Minibinder mutations against a Mycobacteriales DUF2750 domain-containing protein

Target, a DUF2750 domain-containing protein from Mycobacteriales: MDETSAGAAAAAILDELVGPFYDADGVTGYLGLDGDDLARMVAAEQVIWVPLAGGTPVFPAWQFPDGRWVDERLLTVWQALRRAAEPWTAACWMCAPSADLDDQTAITYLTRGPRDPRRLDTVLARASEDGARWLQ

Starting binder: MRMSEKQEEAVERMLEIAREVLREYYDEEEVEEIMELLEELVEEGYEFPYKYVAEVLTIMEFLEKNGKGKSFEELKRKLKKAIKRR

All structures and outcomes here are computed predictions, untested by experiment.

After M1→P, M14→L, K51→F and M60→L, the binder likely binds tighter. The starting binder has no reliable placement, but this design docks with P1 against target W93, A96 and S98, and L14 against target A10 and I13. Binder L60 only grazes the target and F51 makes no steady contact. No single mutation can take the credit, and all four form the baseline, the best design so far.

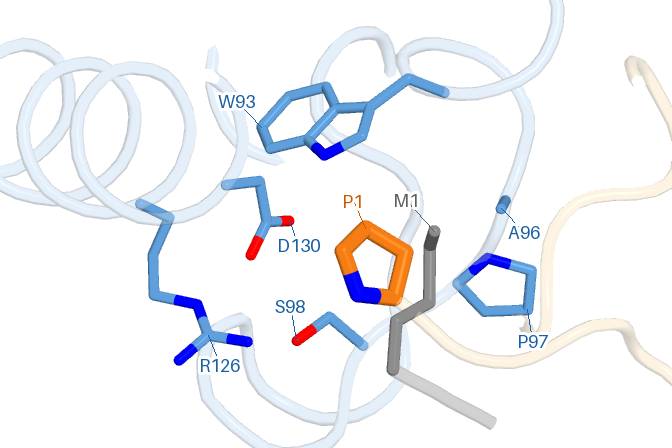
M1→P near target W93, A96 and S98, with the old side chain gray, the new one orange and target residues blue. Only one of the repeated predictions is pictured each time, with dashes for its possible hydrogen bonds; the description keeps to bonds found in a majority of the models.

In the L57→M design, predicted binding is stronger than in the baseline. In the binder's third helix, leucine meets target L14 and W88, while methionine also reaches L52 and A53. The longer, flexible chain probably fits this hydrophobic patch better. The binder's first helix also gains contacts, although its F48 and E61 lose some. M57 is kept.

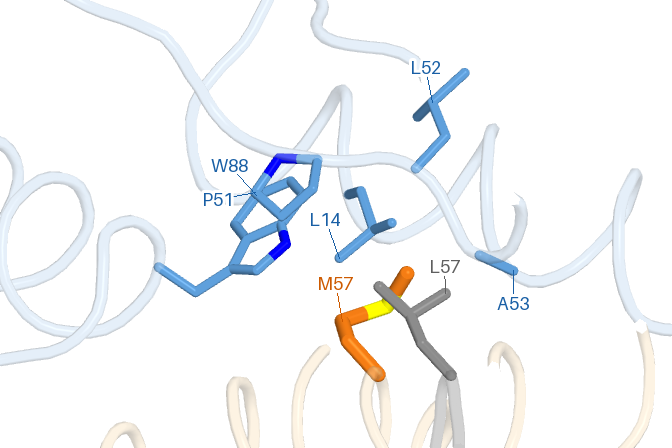
L57→M among target L14, L52, A53 and W88.

For M3→Q, the direction of predicted binding is downward. In the binder's N-terminal loop, methionine brushes target A96, whereas glutamine rests on target P97. Binder P1 loses target W93 and A96, and binder R2 loses its backbone hydrogen bond with P97. A polar side chain here seems to unseat the loop, so M3 stays.

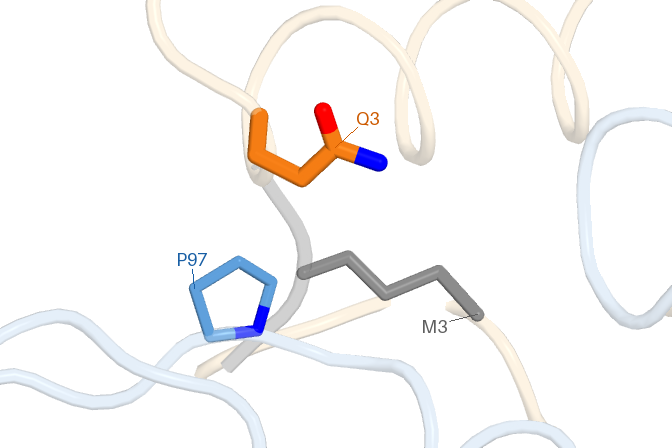
M3→Q beside target P97, with the old binder laid onto the new pose.

All told, the I17→K design is predicted to bind far more weakly. Isoleucine in the first helix lies against target A6, A9 and I13, and with lysine the binder has no reliable placement. Burying a charge on this nonpolar surface is probably costly, and length may matter too. The baseline stands.

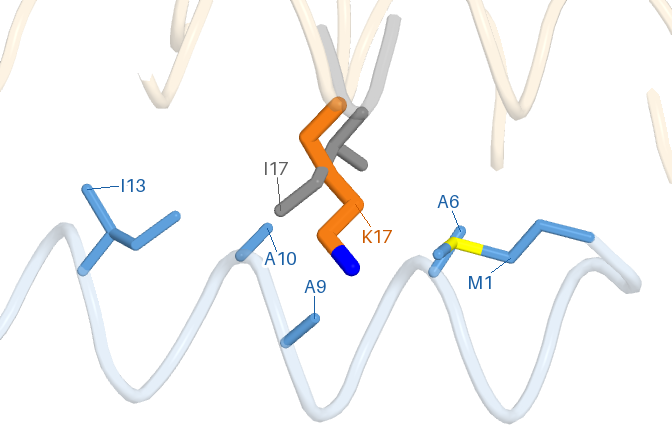
I17→K on the baseline pose, near target A6, A9 and I13.

After A10→D, the binder likely binds far more loosely. Alanine in the first helix sits against target L17, and aspartate leaves no dependable pose. The site probably has little room, and target E16 nearby may repel an acid. The mutation is dropped.

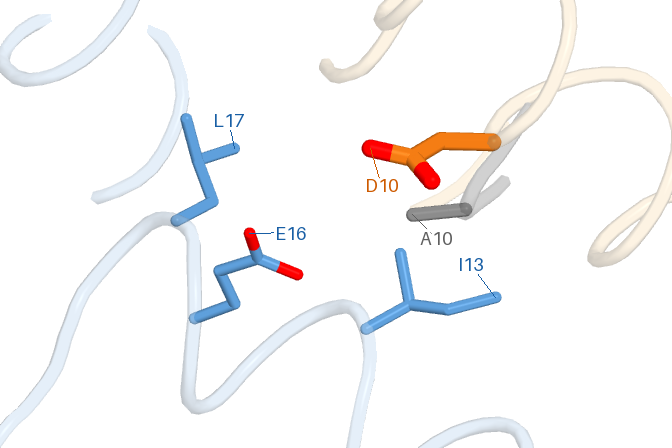
A10→D near target I13, E16 and L17.

In the I17→M design, modelled binding is far weaker than in the baseline. Isoleucine's packing on target A6, A9 and I13 gives way to uncertain docking. Methionine is uncharged and hydrophobic, which suggests that the long reach it shares with lysine is a problem here. I17 stays.

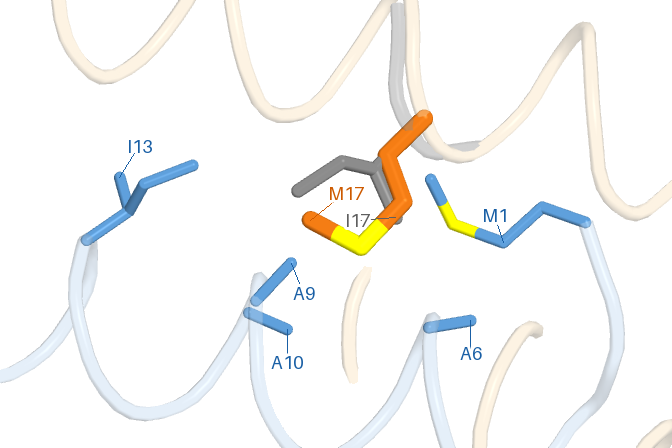
I17→M on the baseline pose, near target A6, A9 and I13.

With E20→Y, predicted binding moves sharply downward. Glutamate in the first helix hardly reaches target M1, while tyrosine packs against it and hydrogen bonds to the backbone of target M1 and D2. However, binder I17 loses target I13, V21 loses target A6, and E24 loses its hydrogen bond to target M1. The new bonds may come at the cost of the helix's seating. The baseline is unchanged.

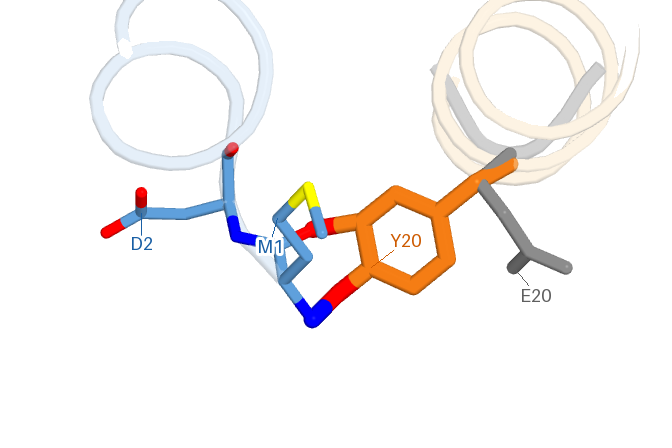
E20→Y beside target M1 and D2.

Overall, the design with A10→S, V21→K and F51→K is expected to bind far more weakly. Serine keeps target L17 and adds a hydrogen bond to target E16, and K21 keeps target A6 and adds E3. In the third helix, K51 gives up the contact that baseline F51 makes with target W134, and binder E24 and Y25 also lose contacts. Lost aromatic packing may contribute, but is not isolated. None of the three is kept.

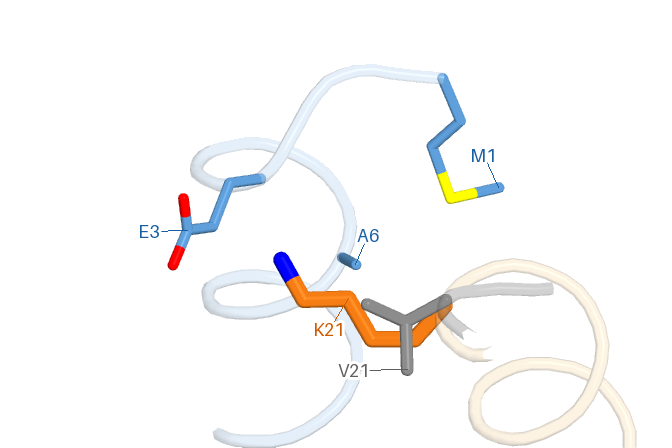
V21→K near target M1, E3 and A6.

After E61→L and E64→D, the binder likely binds much more loosely. In the baseline's third helix, E61 leans on target A53 and E64 hydrogen bonds to the backbone of target G54. The new design has no settled pose. Aspartate may be too short for that bond, though either mutation could be responsible. Both are dropped.

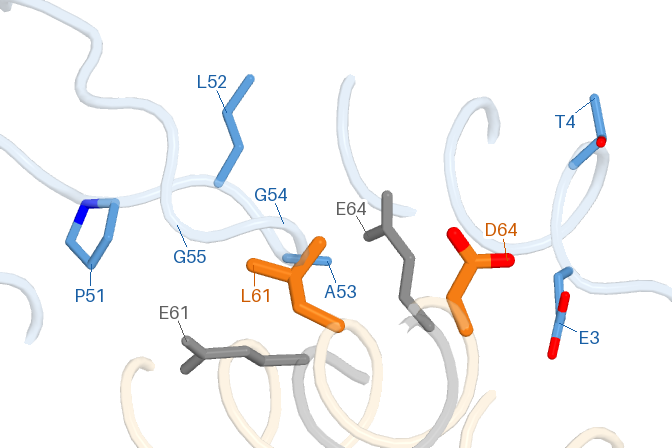
E61→L and E64→D on the baseline pose, near target A53 and G54.

In the design with E47→N, E61→L and R85→E, computed binding is far weaker than in the baseline. Loop residue N47 removes a like charge near target D130, L61 still meets target A53, and E85 in the tail gains a faint contact with target W134. Binder V11 and V21 lose target L17 and A6, respectively. The local contacts do not explain so large a drop. The baseline stands.

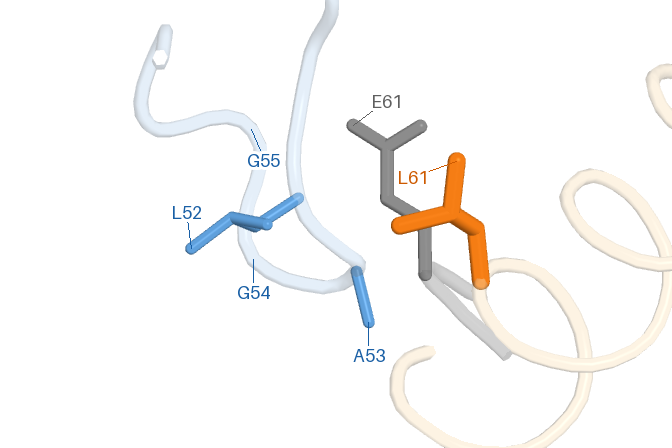
E61→L near target L52, A53 and G54.

All told, the design with A10→L and E61→Q is predicted to bind far more weakly. The original residues touch target L17 and A53, respectively, and the new design cannot be placed reliably. Crowding at binder position 10 would fit the aspartate and serine designs too, although Q61 may contribute. Neither is kept.

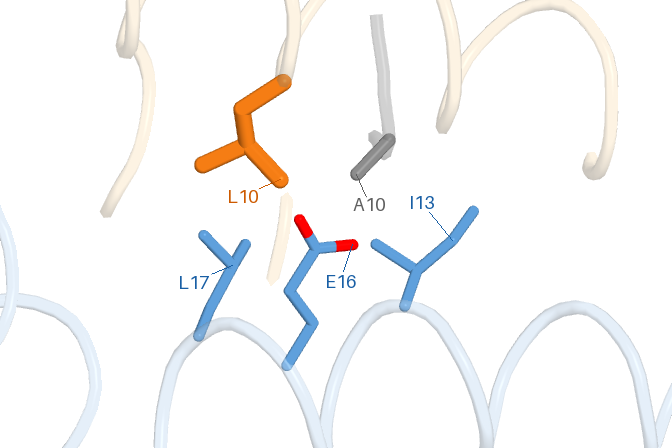
A10→L near target I13, E16 and L17.

After P1→I, Y25→K, M57→Y and R85→H, the binder likely binds far more loosely, and its docking becomes uncertain. In the baseline, P1 covers target W93 and A96, Y25 hydrogen bonds to target E3, M57 sits by target L14 and W88, and R85 has no steady partner. A rigid tyrosine may not fit where methionine does, but several contacts change at once. All four are discarded.

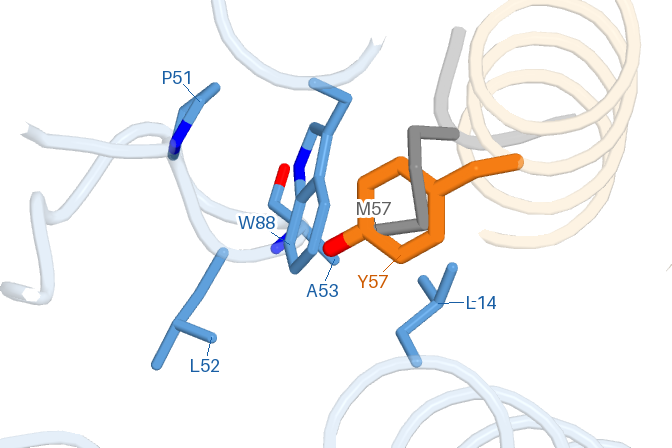
M57→Y among target L14, L52, A53 and W88.

In the design with M3→F and I17→V, predicted binding is stronger than in the baseline. Where methionine only skims target A96, phenylalanine packs against target L17, C92 and A96. Valine touches target A6, A9 and I13 more lightly than isoleucine, but keeps a compact, branched shape. The ring's added hydrophobic contact plausibly drives the gain, though neither mutation is tested alone. Both enter the baseline.

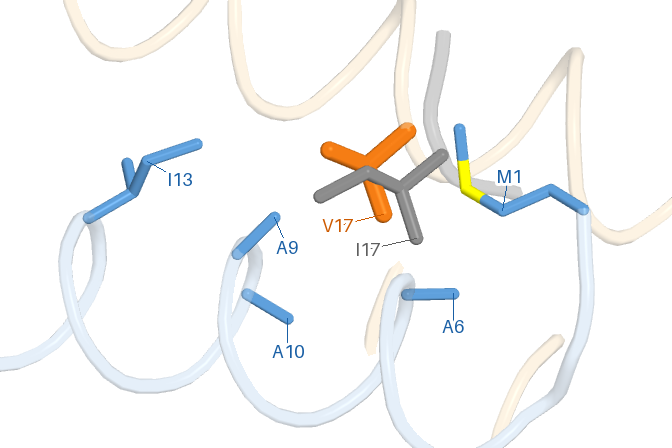
I17→V near target A6, A9, A10 and I13.

For R13→Y, L14→I, E20→L and E64→F, the direction of modelled binding is steeply downward, with no trustworthy pose. The mutations remove binder R13's salt bridge with target E16 and reshape the side chain lying on target A10 and I13. They also replace glutamates near target M1 and A53 with hydrophobic residues. Their effects cannot be separated, and the baseline stays.

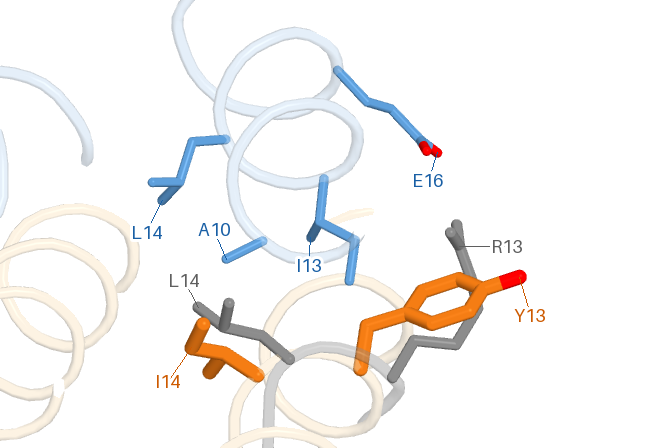
R13→Y and L14→I on the baseline pose, near target A10, I13 and E16.

On the whole, the L14→F design is expected to bind far more weakly. Leucine fits against target A10 and I13, while phenylalanine leaves the binder without a reliable placement. The ring is probably the wrong shape for this close meeting of helices, as isoleucine may be too. Binder L14 stays.

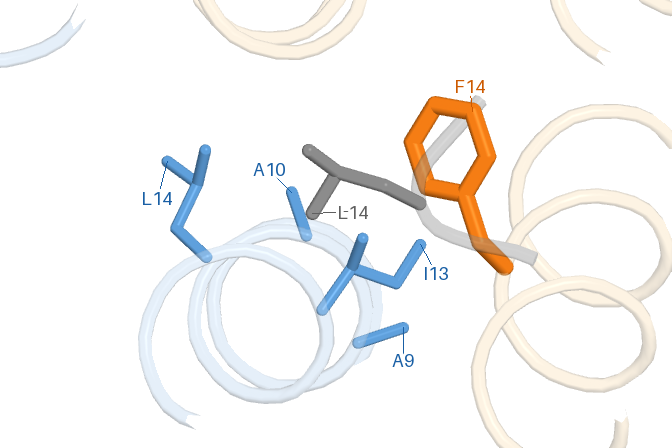
L14→F near target A9, A10, I13 and L14.

After P1→M, R2→S, F48→E and F51→E, the binder likely binds much more loosely. Its first two residues lose their hold on target W93 and A96 through S98, and F3 slips from target L17 and C92 toward P97. E48 loses packing on target R133, and E51 trades packing on target T89 and W134 for a salt bridge with R133. That charge pair apparently cannot offset the combined losses. None is kept.

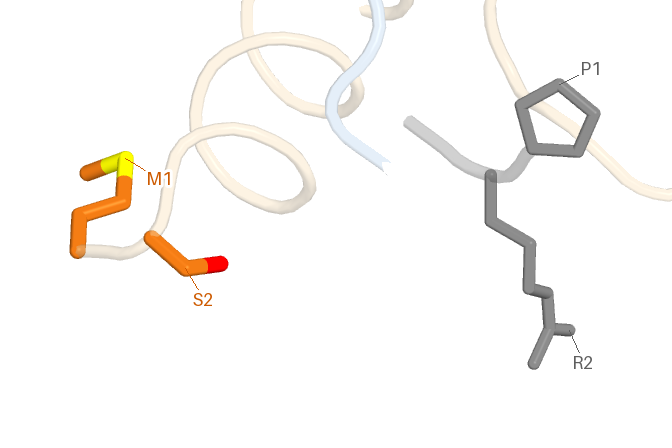
P1→M and R2→S, with the old binder laid onto the new pose.

In the design with R2→V, V53→E, M57→V and L60→I, computed binding is far weaker than in the baseline, and no dependable pose emerges. Baseline R2 bonds to the backbone of target P97, and L60 makes only faint contact. E53 puts a charge where valine meets target W88 and C92, and V57 shortens the chain reaching target L52 and A53. These two are plausible but unproven causes. All four are dropped.

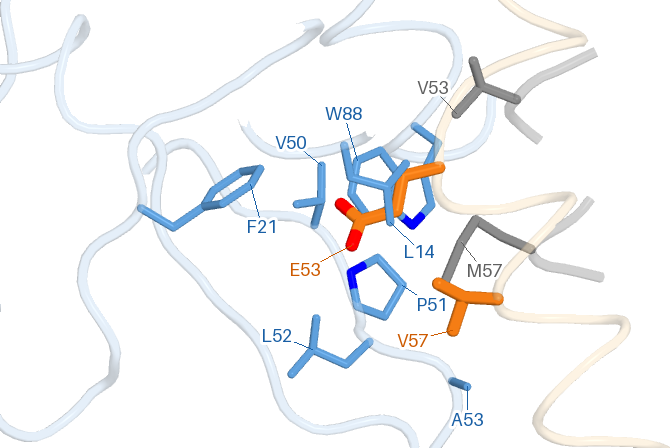
V53→E and M57→V on the baseline pose, near target L14, L52 and W88.

With R2→K, F48→E and R85→Y, predicted binding moves upward. K2 preserves the backbone hydrogen bond with target P97, loop residue E48 loses target R133, and position 85 shifts its light touch from target E86 to A84 and W134. Binder E61 regains target A53, while V11 loses target L17. These contacts do not clearly explain the gain. All three mutations are carried forward.

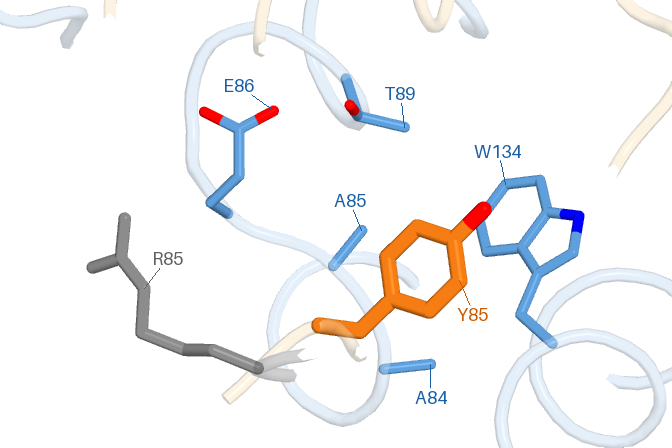
R85→Y near target A84, E86 and W134.

That design is the best overall, with a confidently modelled interface and far stronger predicted binding than the start: PKFSEKQEEAVERLLEVAREVLREYYDEEEVEEIMELLEELVEEGYEEPYFYVAEVMTILEFLEKNGKGKSFEELKRKLKKAIKYR

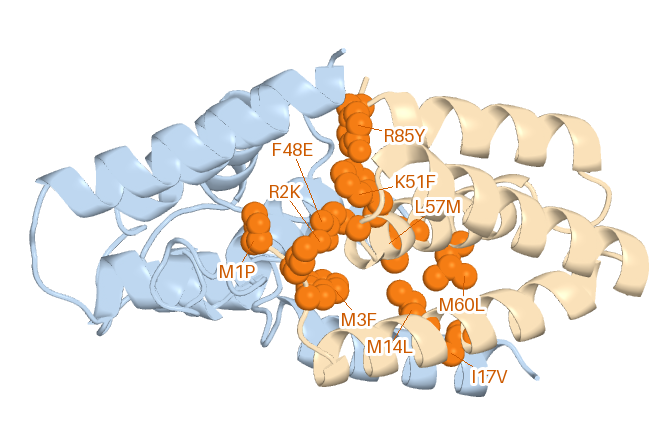
The final complex, with the target pale blue, the binder pale orange and side chains that differ from the start as orange spheres.

The predictions favor closely fitted hydrophobic contacts from three parts of the binder. In the N-terminal loop, they favor P1 on target W93, A96 and S98, a backbone hydrogen bond from position 2 to target P97, and a nonpolar residue such as F3 against target L17, C92 and A96. In the first helix, they favor a small A10, leucine at 14 and a compact, branched valine or isoleucine at 17, facing the target helix from A6 to L17, with R13 paired to target E16.

In the third helix, they favor flexible M57 against target L14, L52 and W88, the only gain isolated by a single mutation. Beside it, binder V53 covers target W88 and C92, and aromatic Y50 and F51 lie on target T89, with F51 also reaching W134. Glutamates remain at binder positions 61 and 64, although replacements are only tried in combination.

The predictions argue against a polar residue at binder position 3, anything larger than alanine at 10, an aromatic ring at 14 or 20, and long side chains at 17. They also discourage gaining a hydrogen bond or salt bridge at the expense of existing nonpolar packing.